The target is a LytTr DNA-binding domain-containing protein from Cohnella, possibly just one domain of it: MQLTVTRDIEGKSGISNLPVRDILFLQSDLTSKWIAVHTLDDQFYIPGTLIYWTEALKQGGYQFEKVDRNIVVHVPRICKMDRIFVKAYFEIETTSQSKSITLSQKHFKLLDKQLRGVQGIVYI

The starting binder is a nanobody of 114 residues: QVQLVESGGGLVQVGGSLRLSCVVSGSNTGFYFDGWYRQAPGKRREMVADIFVNGLIEYAGSVKGRFTISRDNAKKTSYLQMNNVKPEDTGVYYCRLEYNRIYWGQGTQVTVSS

Computed backbone of the complex, before any changes:
Amino acid sequence: MQLTVTRDIEGKSGISNLPVRDILFLQSDLTSKWIAVHTLDDQFYIPGTLIYWTEALKQGGYQFEKVDRNIVVHVPRICKMDRIFVKAYFEIETTSQSKSITLSQKHFKLLDKQLRGVQGIVYI
Amino acid sequence: QVQLVESGGGLVQVGGSLRLSCVVSGSNTGFYFDGWYRQAPGKRREMVADIFVNGLIEYAGSVKGRFTISRDNAKKTSYLQMNNVKPEDTGVYYCRLEYNRIYWGQGTQVTVSS
């Protein structure tokens, strides 16, 4: 399944189609009414609310979860969890350029419980 | 060099079962299989099943409940178990691996006959 996105918030770059599998997380901006759609190497935009898109993606069979007031993560894309800085990463071997998200303590605990028994996640 | 080799394709009757395998060969170790994709003639390649590096799985709606993806990291092998196959499952099946870049196998033909 693909998501219709733009490369800018004004839509001037035109329409692109993004595989949902490639989405790492959604991030809302409190000052604009756009959602940033993050992939490993790129960032795209969709209109609407995190609540709307989270429900739509879940109904499509995708495993998205809220992890902060403005961040929804694609849970299968998580590779590494950092308990000290309360972060999740999307690559096994990370660099200073690797994308990450910061979670609230509450959501980190909930996600940690959800991921109990999942073999491919590294905790640091 | 990383290579992906699919096997197990062939002719299968409607309602039947088939198991596809994908073996990673090449220099190294620690690669995870990402998924299985398929392409019918004149159509775009579509996702069938993804198994993510953390082990979580997502399926296309058209195959959910009928197909099962799994992997054996020790054997560097991914499997697609196809049950209760339908005519629309006919196509070339490709395994996909992502590690720094995307790798594809050469594909294995699955033909569902009545």
């Amino acid at each position: 399944m693909q998501l219709t996105v733009t490369r800018d918030i004004e839509g001037k770059s035109g329409i692109s189609n993004l595989p949902v599998r490639d989405i790492l997380f959604l991030q809302s901006d409190l000052t604009s009414k756009w959602i940033a759609v993050h992939t490993l190497d790129d960032q795209f935009y969709i209109p609407g609310t995190l609540i709307y898109w989270t429900e739509a993606l879940k109904q499509g069979g995708y495993q998205f979860e809220k992890v902060d007031r403005n961040i929804v993560v694609h849970v299968p894309r998580i590779c590494k969890m950092d308990r000290i800085f309360v972060k999740a990463y999307f690559e096994i071997e990370t660099t200073s350029q690797s994308k990450s998200i910061t979670l609230s303590q509450k959501h980190f605990k909930l996600l940690d419980k959800q991921l109990r028994g999942v073999q491919g996640i590294v905790y640091i | 060099q990383v290579q992906l080799v699919e096997s197990g394709g062939g002719l299968v009757q409607v309602g039947g079962s088939l198991r596809l395998s994908c073996v990673v060969s090449g220099s190294n170790t620690g690669f995870y299989f990402d998924g299985w994709y398929r392409q019918a003639p004149g159509k775009r390649r579509e996702m069938v099943a993804d198994i993510f590096v953390n082990g979580l799985i997502e399926y296309a709606g058209s195959v959910k409940g009928r197909f099962t993806i799994s992997r054996d990291n020790a054997k560097k092998t991914s499997y697609l178990q196809m049950n209760n196959v339908k005519p629309e499952d006919t196509g070339v099946y490709y395994c996909r691996l992502e590690y720094n870049r995307i790798y594809w196998g050469q594909g294995t033909q699955v033909t569902v006959s009545s």

The site includes target V75, P76 and R77 in a helix, H74 and C79 in strands, and a loop spanning V118 to I121, along with R21, Y62 and Q63. The nanobody meets it mostly through CDR2, while CDR1 and CDR3 also reach target R21. Numbering is sequential along each chain and follows no antibody scheme.

None of these binders has been made or tested, so all structures and outcomes are computed predictions. Each candidate is built from, and compared with, the best design so far, called the template.

What does V53→I + I57→T do in CDR2? The pair is expected to help, and it becomes the template. V53 rests against target C79, and the longer isoleucine also reaches target I92. Position 57 hydrogen-bonds to target Q63 through its backbone, which threonine does too. The added nonpolar contact is a plausible source of the gain, though neither edit is tried alone.

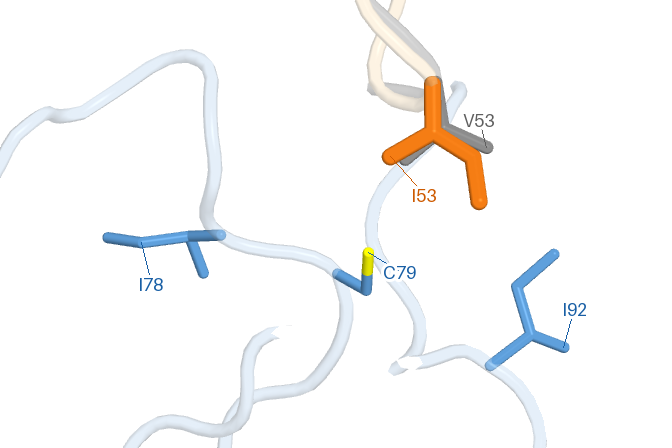
V53→I beside target I78, C79 and I92, with the old side chain gray, the new one orange and target residues blue. Each close-up shows one of several predicted models, with close polar atoms joined by dashes; the discussion ignores those that don't recur across predictions.

How does L56→V + E58→L fare, further along CDR2? It is expected to hurt, so the template stays. L56 covers target V75, P76 and V118, whereas valine only grazes target Q63. Leucine at 58 still meets target Y62 but cannot make glutamate's hydrogen bonds to target H74 and the Q63 backbone. The binder shifts, and I53 leaves target C79 and I92. New contacts, including a salt bridge from binder E98 to target R77, apparently do not compensate.

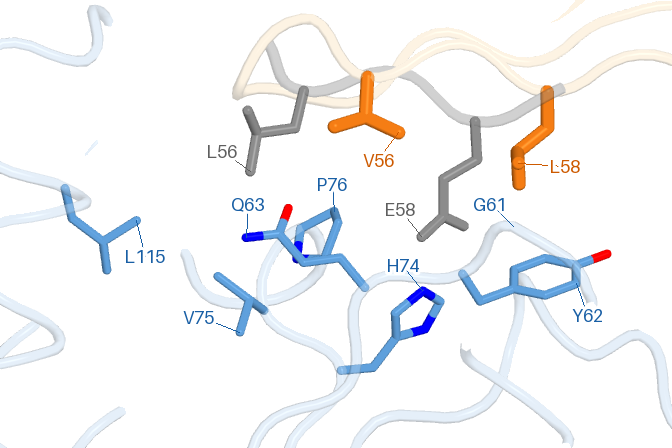
L56→V + E58→L near target Y62, Q63, H74, V75 and P76.

What about F52→D, also in CDR2? This edit is expected to hurt badly. The phenylalanine ring lies against target R21, H74, P76 and R77, and with aspartate the binder cannot be placed reliably. An acid might seem suited to the nearby arginines, but this spot probably needs a broad, flat surface.

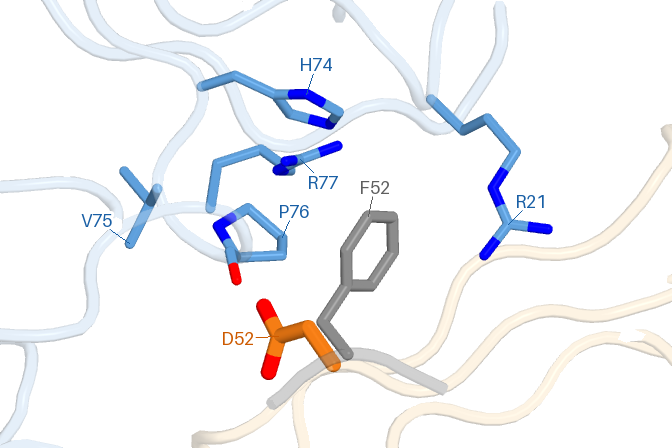
F52→D laid onto the template's pose, with target R21, H74, P76 and R77.

What comes of D34→E + G35→V in CDR1? Little change is expected, and the template is kept. D34 forms a salt bridge with target R21, while glutamate, despite the same charge, finds no lasting contact. Valine at 35 leans on that arginine, which glycine hardly reaches. The loss and gain may cancel, or both may matter little.

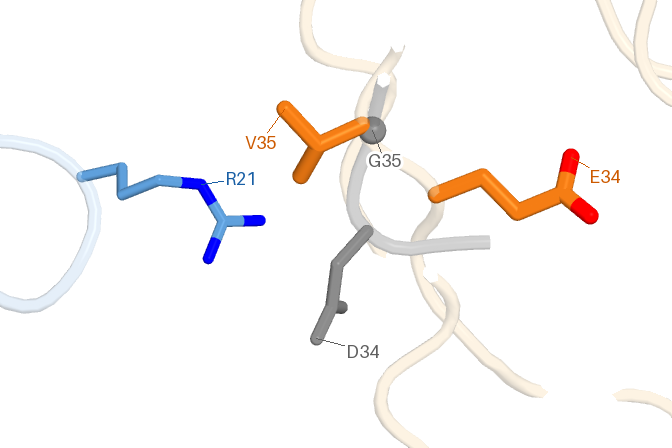
D34→E + G35→V beside target R21.

What happens with E58→I in CDR2? It is expected to hurt. Isoleucine touches target G61 and Y62 but gives up the hydrogen bonds to target Q63 and H74. The binder shifts much as it does with leucine at 58, this time with L56 unedited. Glutamate's polar contacts therefore seem to hold CDR2 in register.

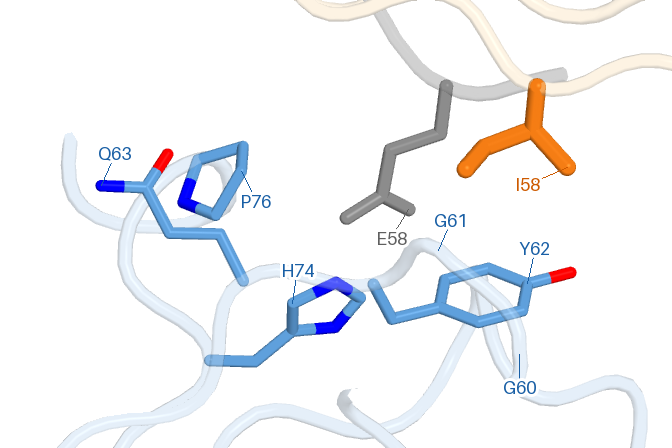
E58→I among target G61, Y62, Q63, H74 and P76.

How does CDR2 respond to N54→Y? The edit is expected to hurt severely. Asparagine hydrogen-bonds to the backbone of target V75, P76 and I78 while tucking against target V118, G120 and I121. The tyrosine candidate has no dependable binding arrangement, probably because a bulky ring cannot reproduce the small amide's fit.

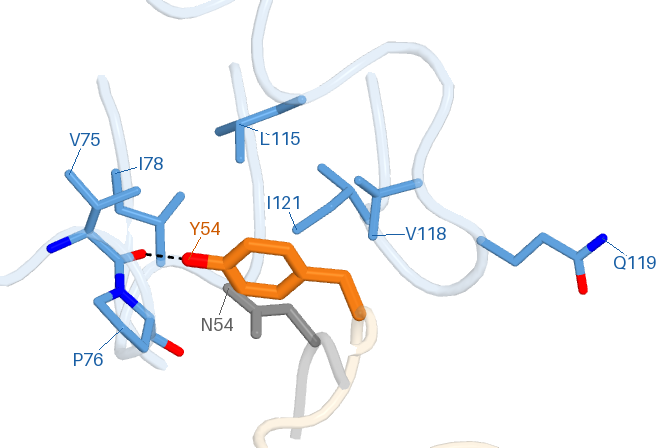
N54→Y with target V75, P76, I78, V118 and I121.

Where does D34→T in CDR1 lead? It is expected to help and is carried forward. Threonine has no persistent contact with the target. Target R21 loses its salt bridges to both binder D34 and D50, while binder E98 gains one to target R77. That exchange does not clearly explain the result, but it suggests that surrounding R21 with acids is unnecessary.

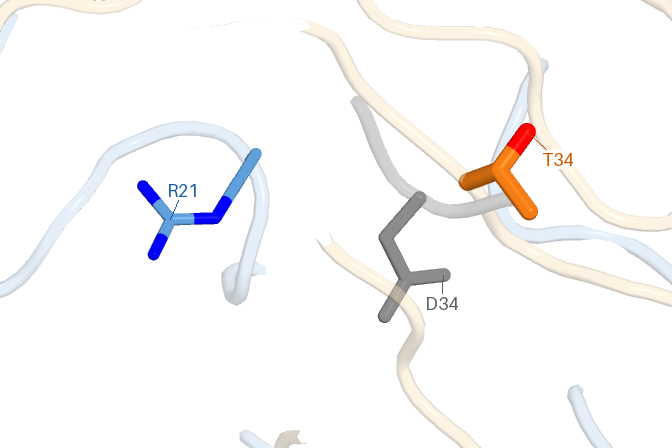
D34→T next to target R21.

What is the effect of I53→H in CDR2? Histidine is expected to hurt a great deal. It keeps isoleucine's contact with target C79 but not with I92. Next door, binder N54 loses its contact with target G120, including a hydrogen bond between their backbones. A polar ring may sit poorly on this nonpolar patch and disturb its neighbour.

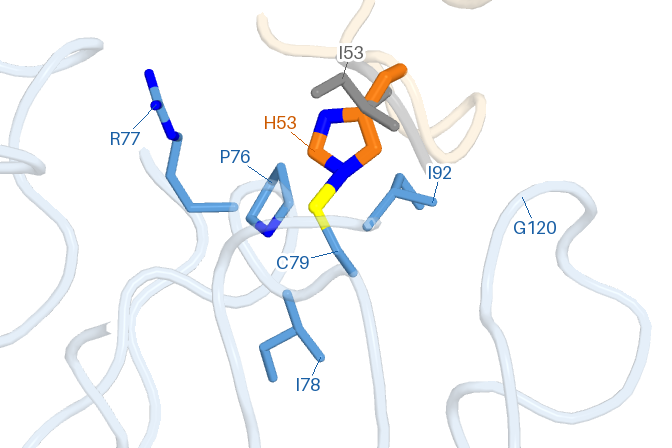
I53→H near target C79, I92 and G120.

And N54→Y, now that the template carries T34? Again it is expected to hurt severely. Asparagine's bonds to the target backbone give way to a complex too uncertain to interpret. The CDR1 edit does not appear to loosen the requirement at 54.

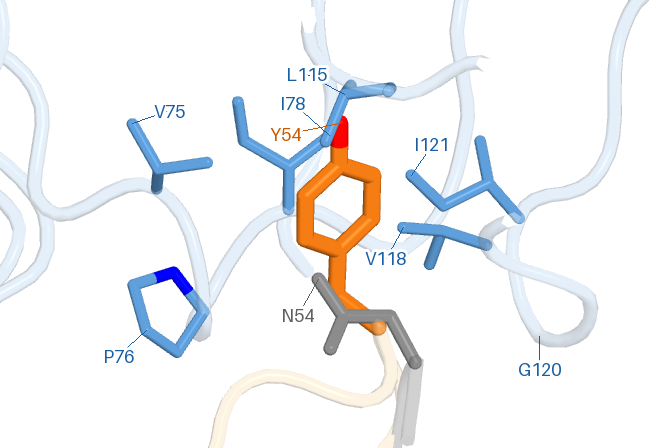
N54→Y laid onto the template's pose, with target V75, P76, I78 and G120.

How does F52→T turn out? It is expected to hurt greatly, and no trustworthy placement emerges. Threonine is uncharged, so aspartate's charge is unlikely to be the whole problem at 52. A short side chain presumably cannot span target R21, H74, P76 and R77 as the ring does.

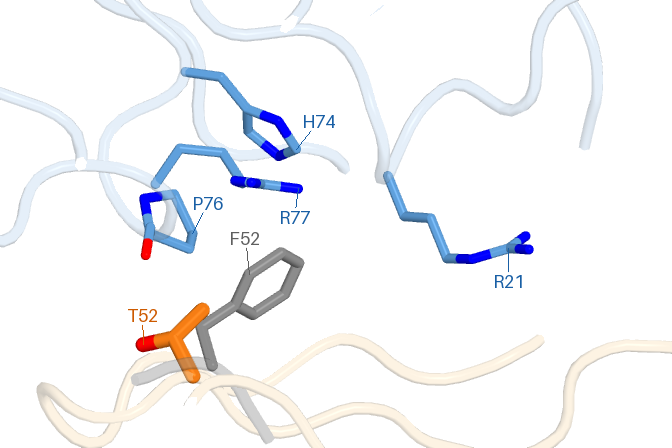
F52→T laid onto the template's pose, beside target R21, H74, P76 and R77.

What does F52→M bring? This too is expected to hurt badly, leaving the binder's position unresolved. Methionine is fairly large and nonpolar, but flexible. Hydrophobicity alone thus seems insufficient, and phenylalanine's rigid face may be what suits target P76 and the flat histidine and arginine groups around it.

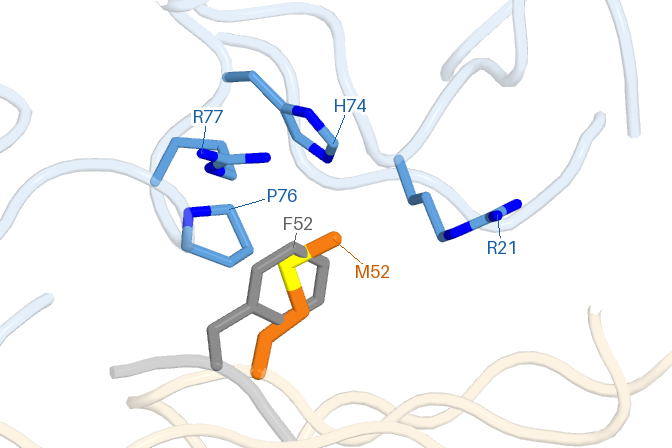
F52→M with target R21, H74, P76 and R77.

What follows from F52→E? Glutamate is expected to hurt heavily. The binder adopts a different pose, in which E52 hydrogen-bonds to target Y62 and the backbone of target M1. The ring's old partners are all abandoned, and the new bonds appear to be a poor substitute.

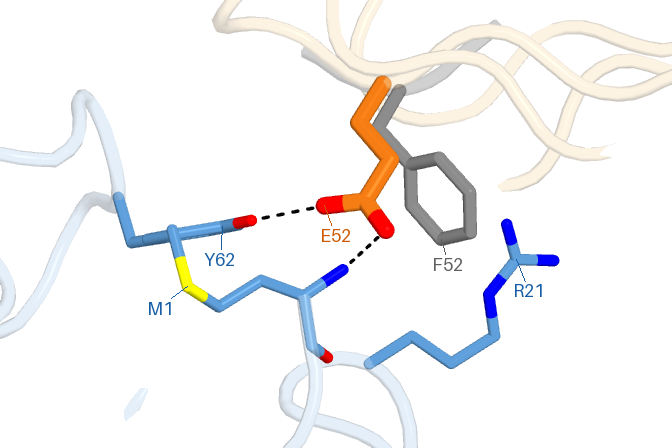
F52→E with the template laid onto the new pose, showing target M1, R21 and Y62.

Back in CDR1, what does F31→Y + F33→G do? It is expected to make little difference and is not kept. F31 only brushes target G120, and tyrosine finds no stable partner. Glycine gives up most of F33's contact with target R21 and R77, and binder Y37 loses its hydrogen bond to R21. In possible compensation, binder D50 regains its salt bridge to R21 and binder M47 meets target Y62.

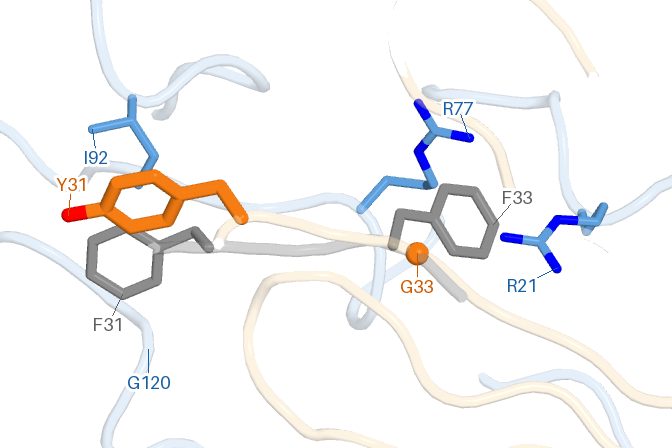
F31→Y + F33→G near target R21, R77, I92 and G120.

How does N54→R + L56→M compare with the template? Together these CDR2 edits are expected to hurt considerably. Arginine still bonds to the backbone of target V75 and I78 and reaches target L115, but the hydrogen bonds to target P76 and G120 disappear. Methionine trades target V118 for Q63. Elsewhere, binder F52 loses target R21, while binder R96 gains a salt bridge to target D22. A disturbed fit at 54 would agree with the tyrosine results, although M56 may share the blame.

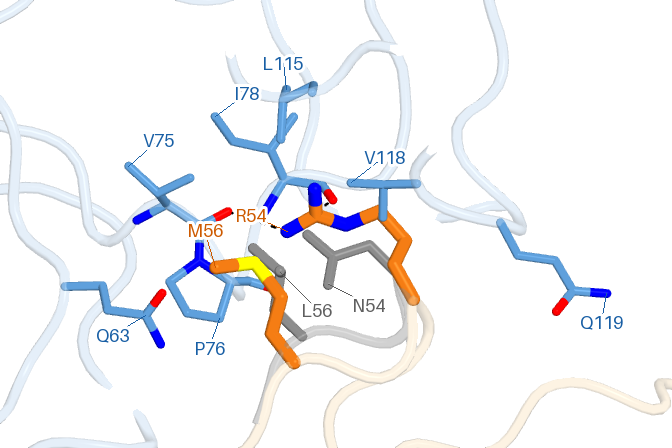
N54→R + L56→M among target Q63, V75, P76, I78, L115 and V118.

What if the candidate carries F52→E + N54→I? The combination is expected to hurt severely and yields no reliable complex. It removes both the ring that covers target H74, P76 and R77 and the amide that bonds to the target backbone. Since F52→E is already very damaging alone, isoleucine's share is unknown.

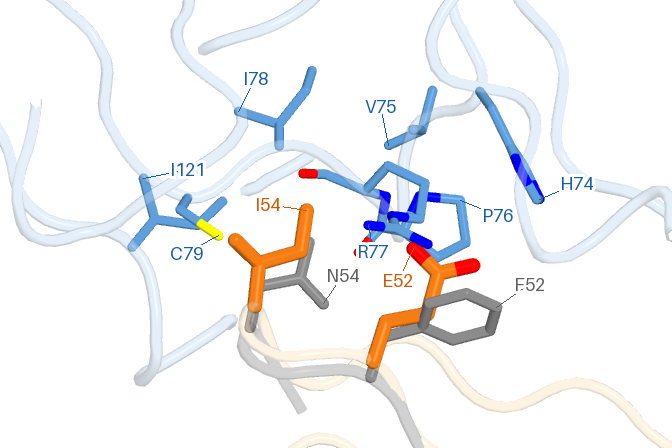
F52→E + N54→I laid onto the template's pose, with target H74 to C79 and I121.

How does CDR1 take F33→P? Proline is expected to hurt. It only skims target R21, where phenylalanine lies against both R21 and R77, and binder D50 and M47 gain the same contacts as in the glycine candidate. That candidate loses the ring without a net penalty, so contacts alone do not explain this one. Proline's constrained backbone may suit the loop poorly.

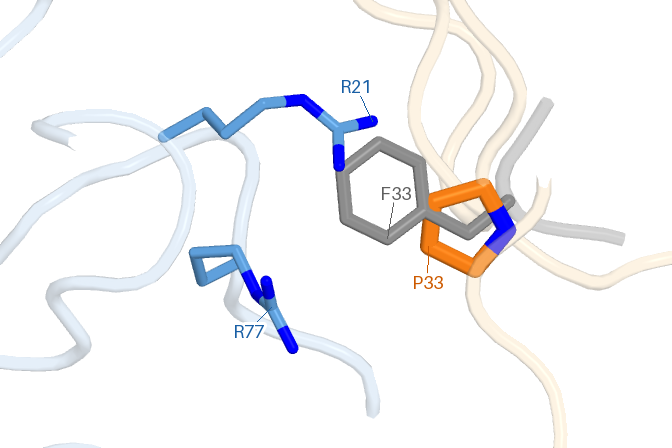
F33→P beside target R21 and R77.

What results from F31→V + R96→W, in CDR1 and CDR3? These edits are expected to help, and both enter the template. Valine drops F31's faint contact with target G120. R96 holds a positive charge close to target R21, whereas tryptophan meets that arginine with a neutral aromatic ring. Relief of repulsion is a likely reason, though the edits are not separated. The gain comes despite losing the salt bridge from binder E98 to target R77.

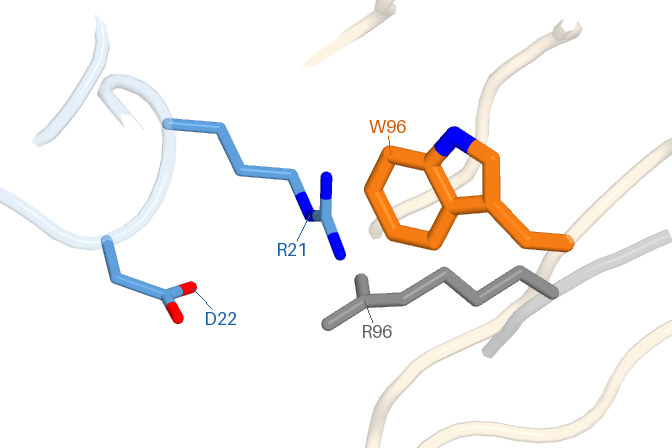
R96→W near target R21 and D22.

What does I102→L do in CDR3? It is expected to help, and this candidate becomes the template. The two side chains differ only in branching, and both make just glancing contact with target R21, so the contacts do not explain the gain.

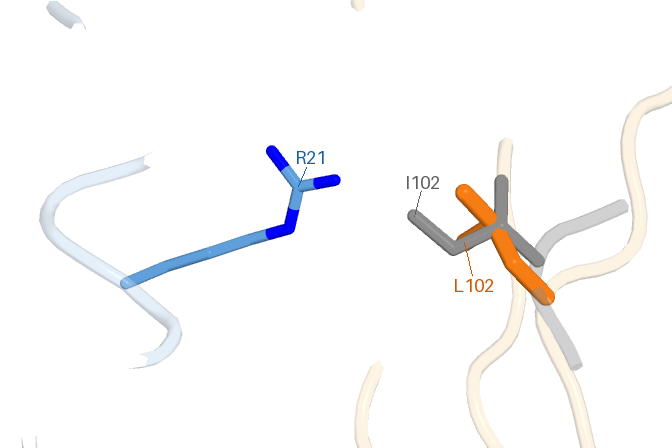
I102→L beside target R21.

The best design overall carries F31→V + D34→T + V53→I + I57→T + R96→W + I102→L: QVQLVESGGGLVQVGGSLRLSCVVSGSNTGVYFTGWYRQAPGKRREMVADIFINGLTEYAGSVKGRFTISRDNAKKTSYLQMNNVKPEDTGVYYCWLEYNRLYWGQGTQVTVSS

Relative to the starting nanobody, these edits together are expected to help greatly, and the interface is predicted with confidence.

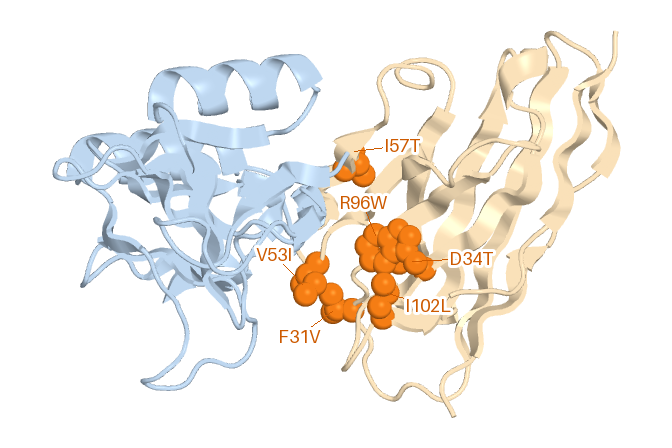
The whole final complex, with the target pale blue, the binder pale orange and side chains that differ from the start as orange spheres.

For this target, the predictions favor an interface carried by CDR2. They call for phenylalanine at 52 against target R21, H74, P76 and R77, asparagine at 54 to bond with the target backbone, and glutamate at 58 to bond with target H74 and Q63. Isoleucine at 53 suits target C79 and I92, and leucine at 56 covers target V75, P76 and V118, although 56 is never edited alone. Position 57 binds through its backbone and accepts threonine.

Around target R21, the favored design uses neutral aromatic residues, F33, framework Y37 and W96, with threonine preferred to aspartate at 34 and leucine to isoleucine at 102. The predictions argue against removing the ring at 52, or placing histidine at 53, bulky residues at 54, nonpolar residues at 58 or proline at 33. A positive charge facing target R21 is probably also best avoided.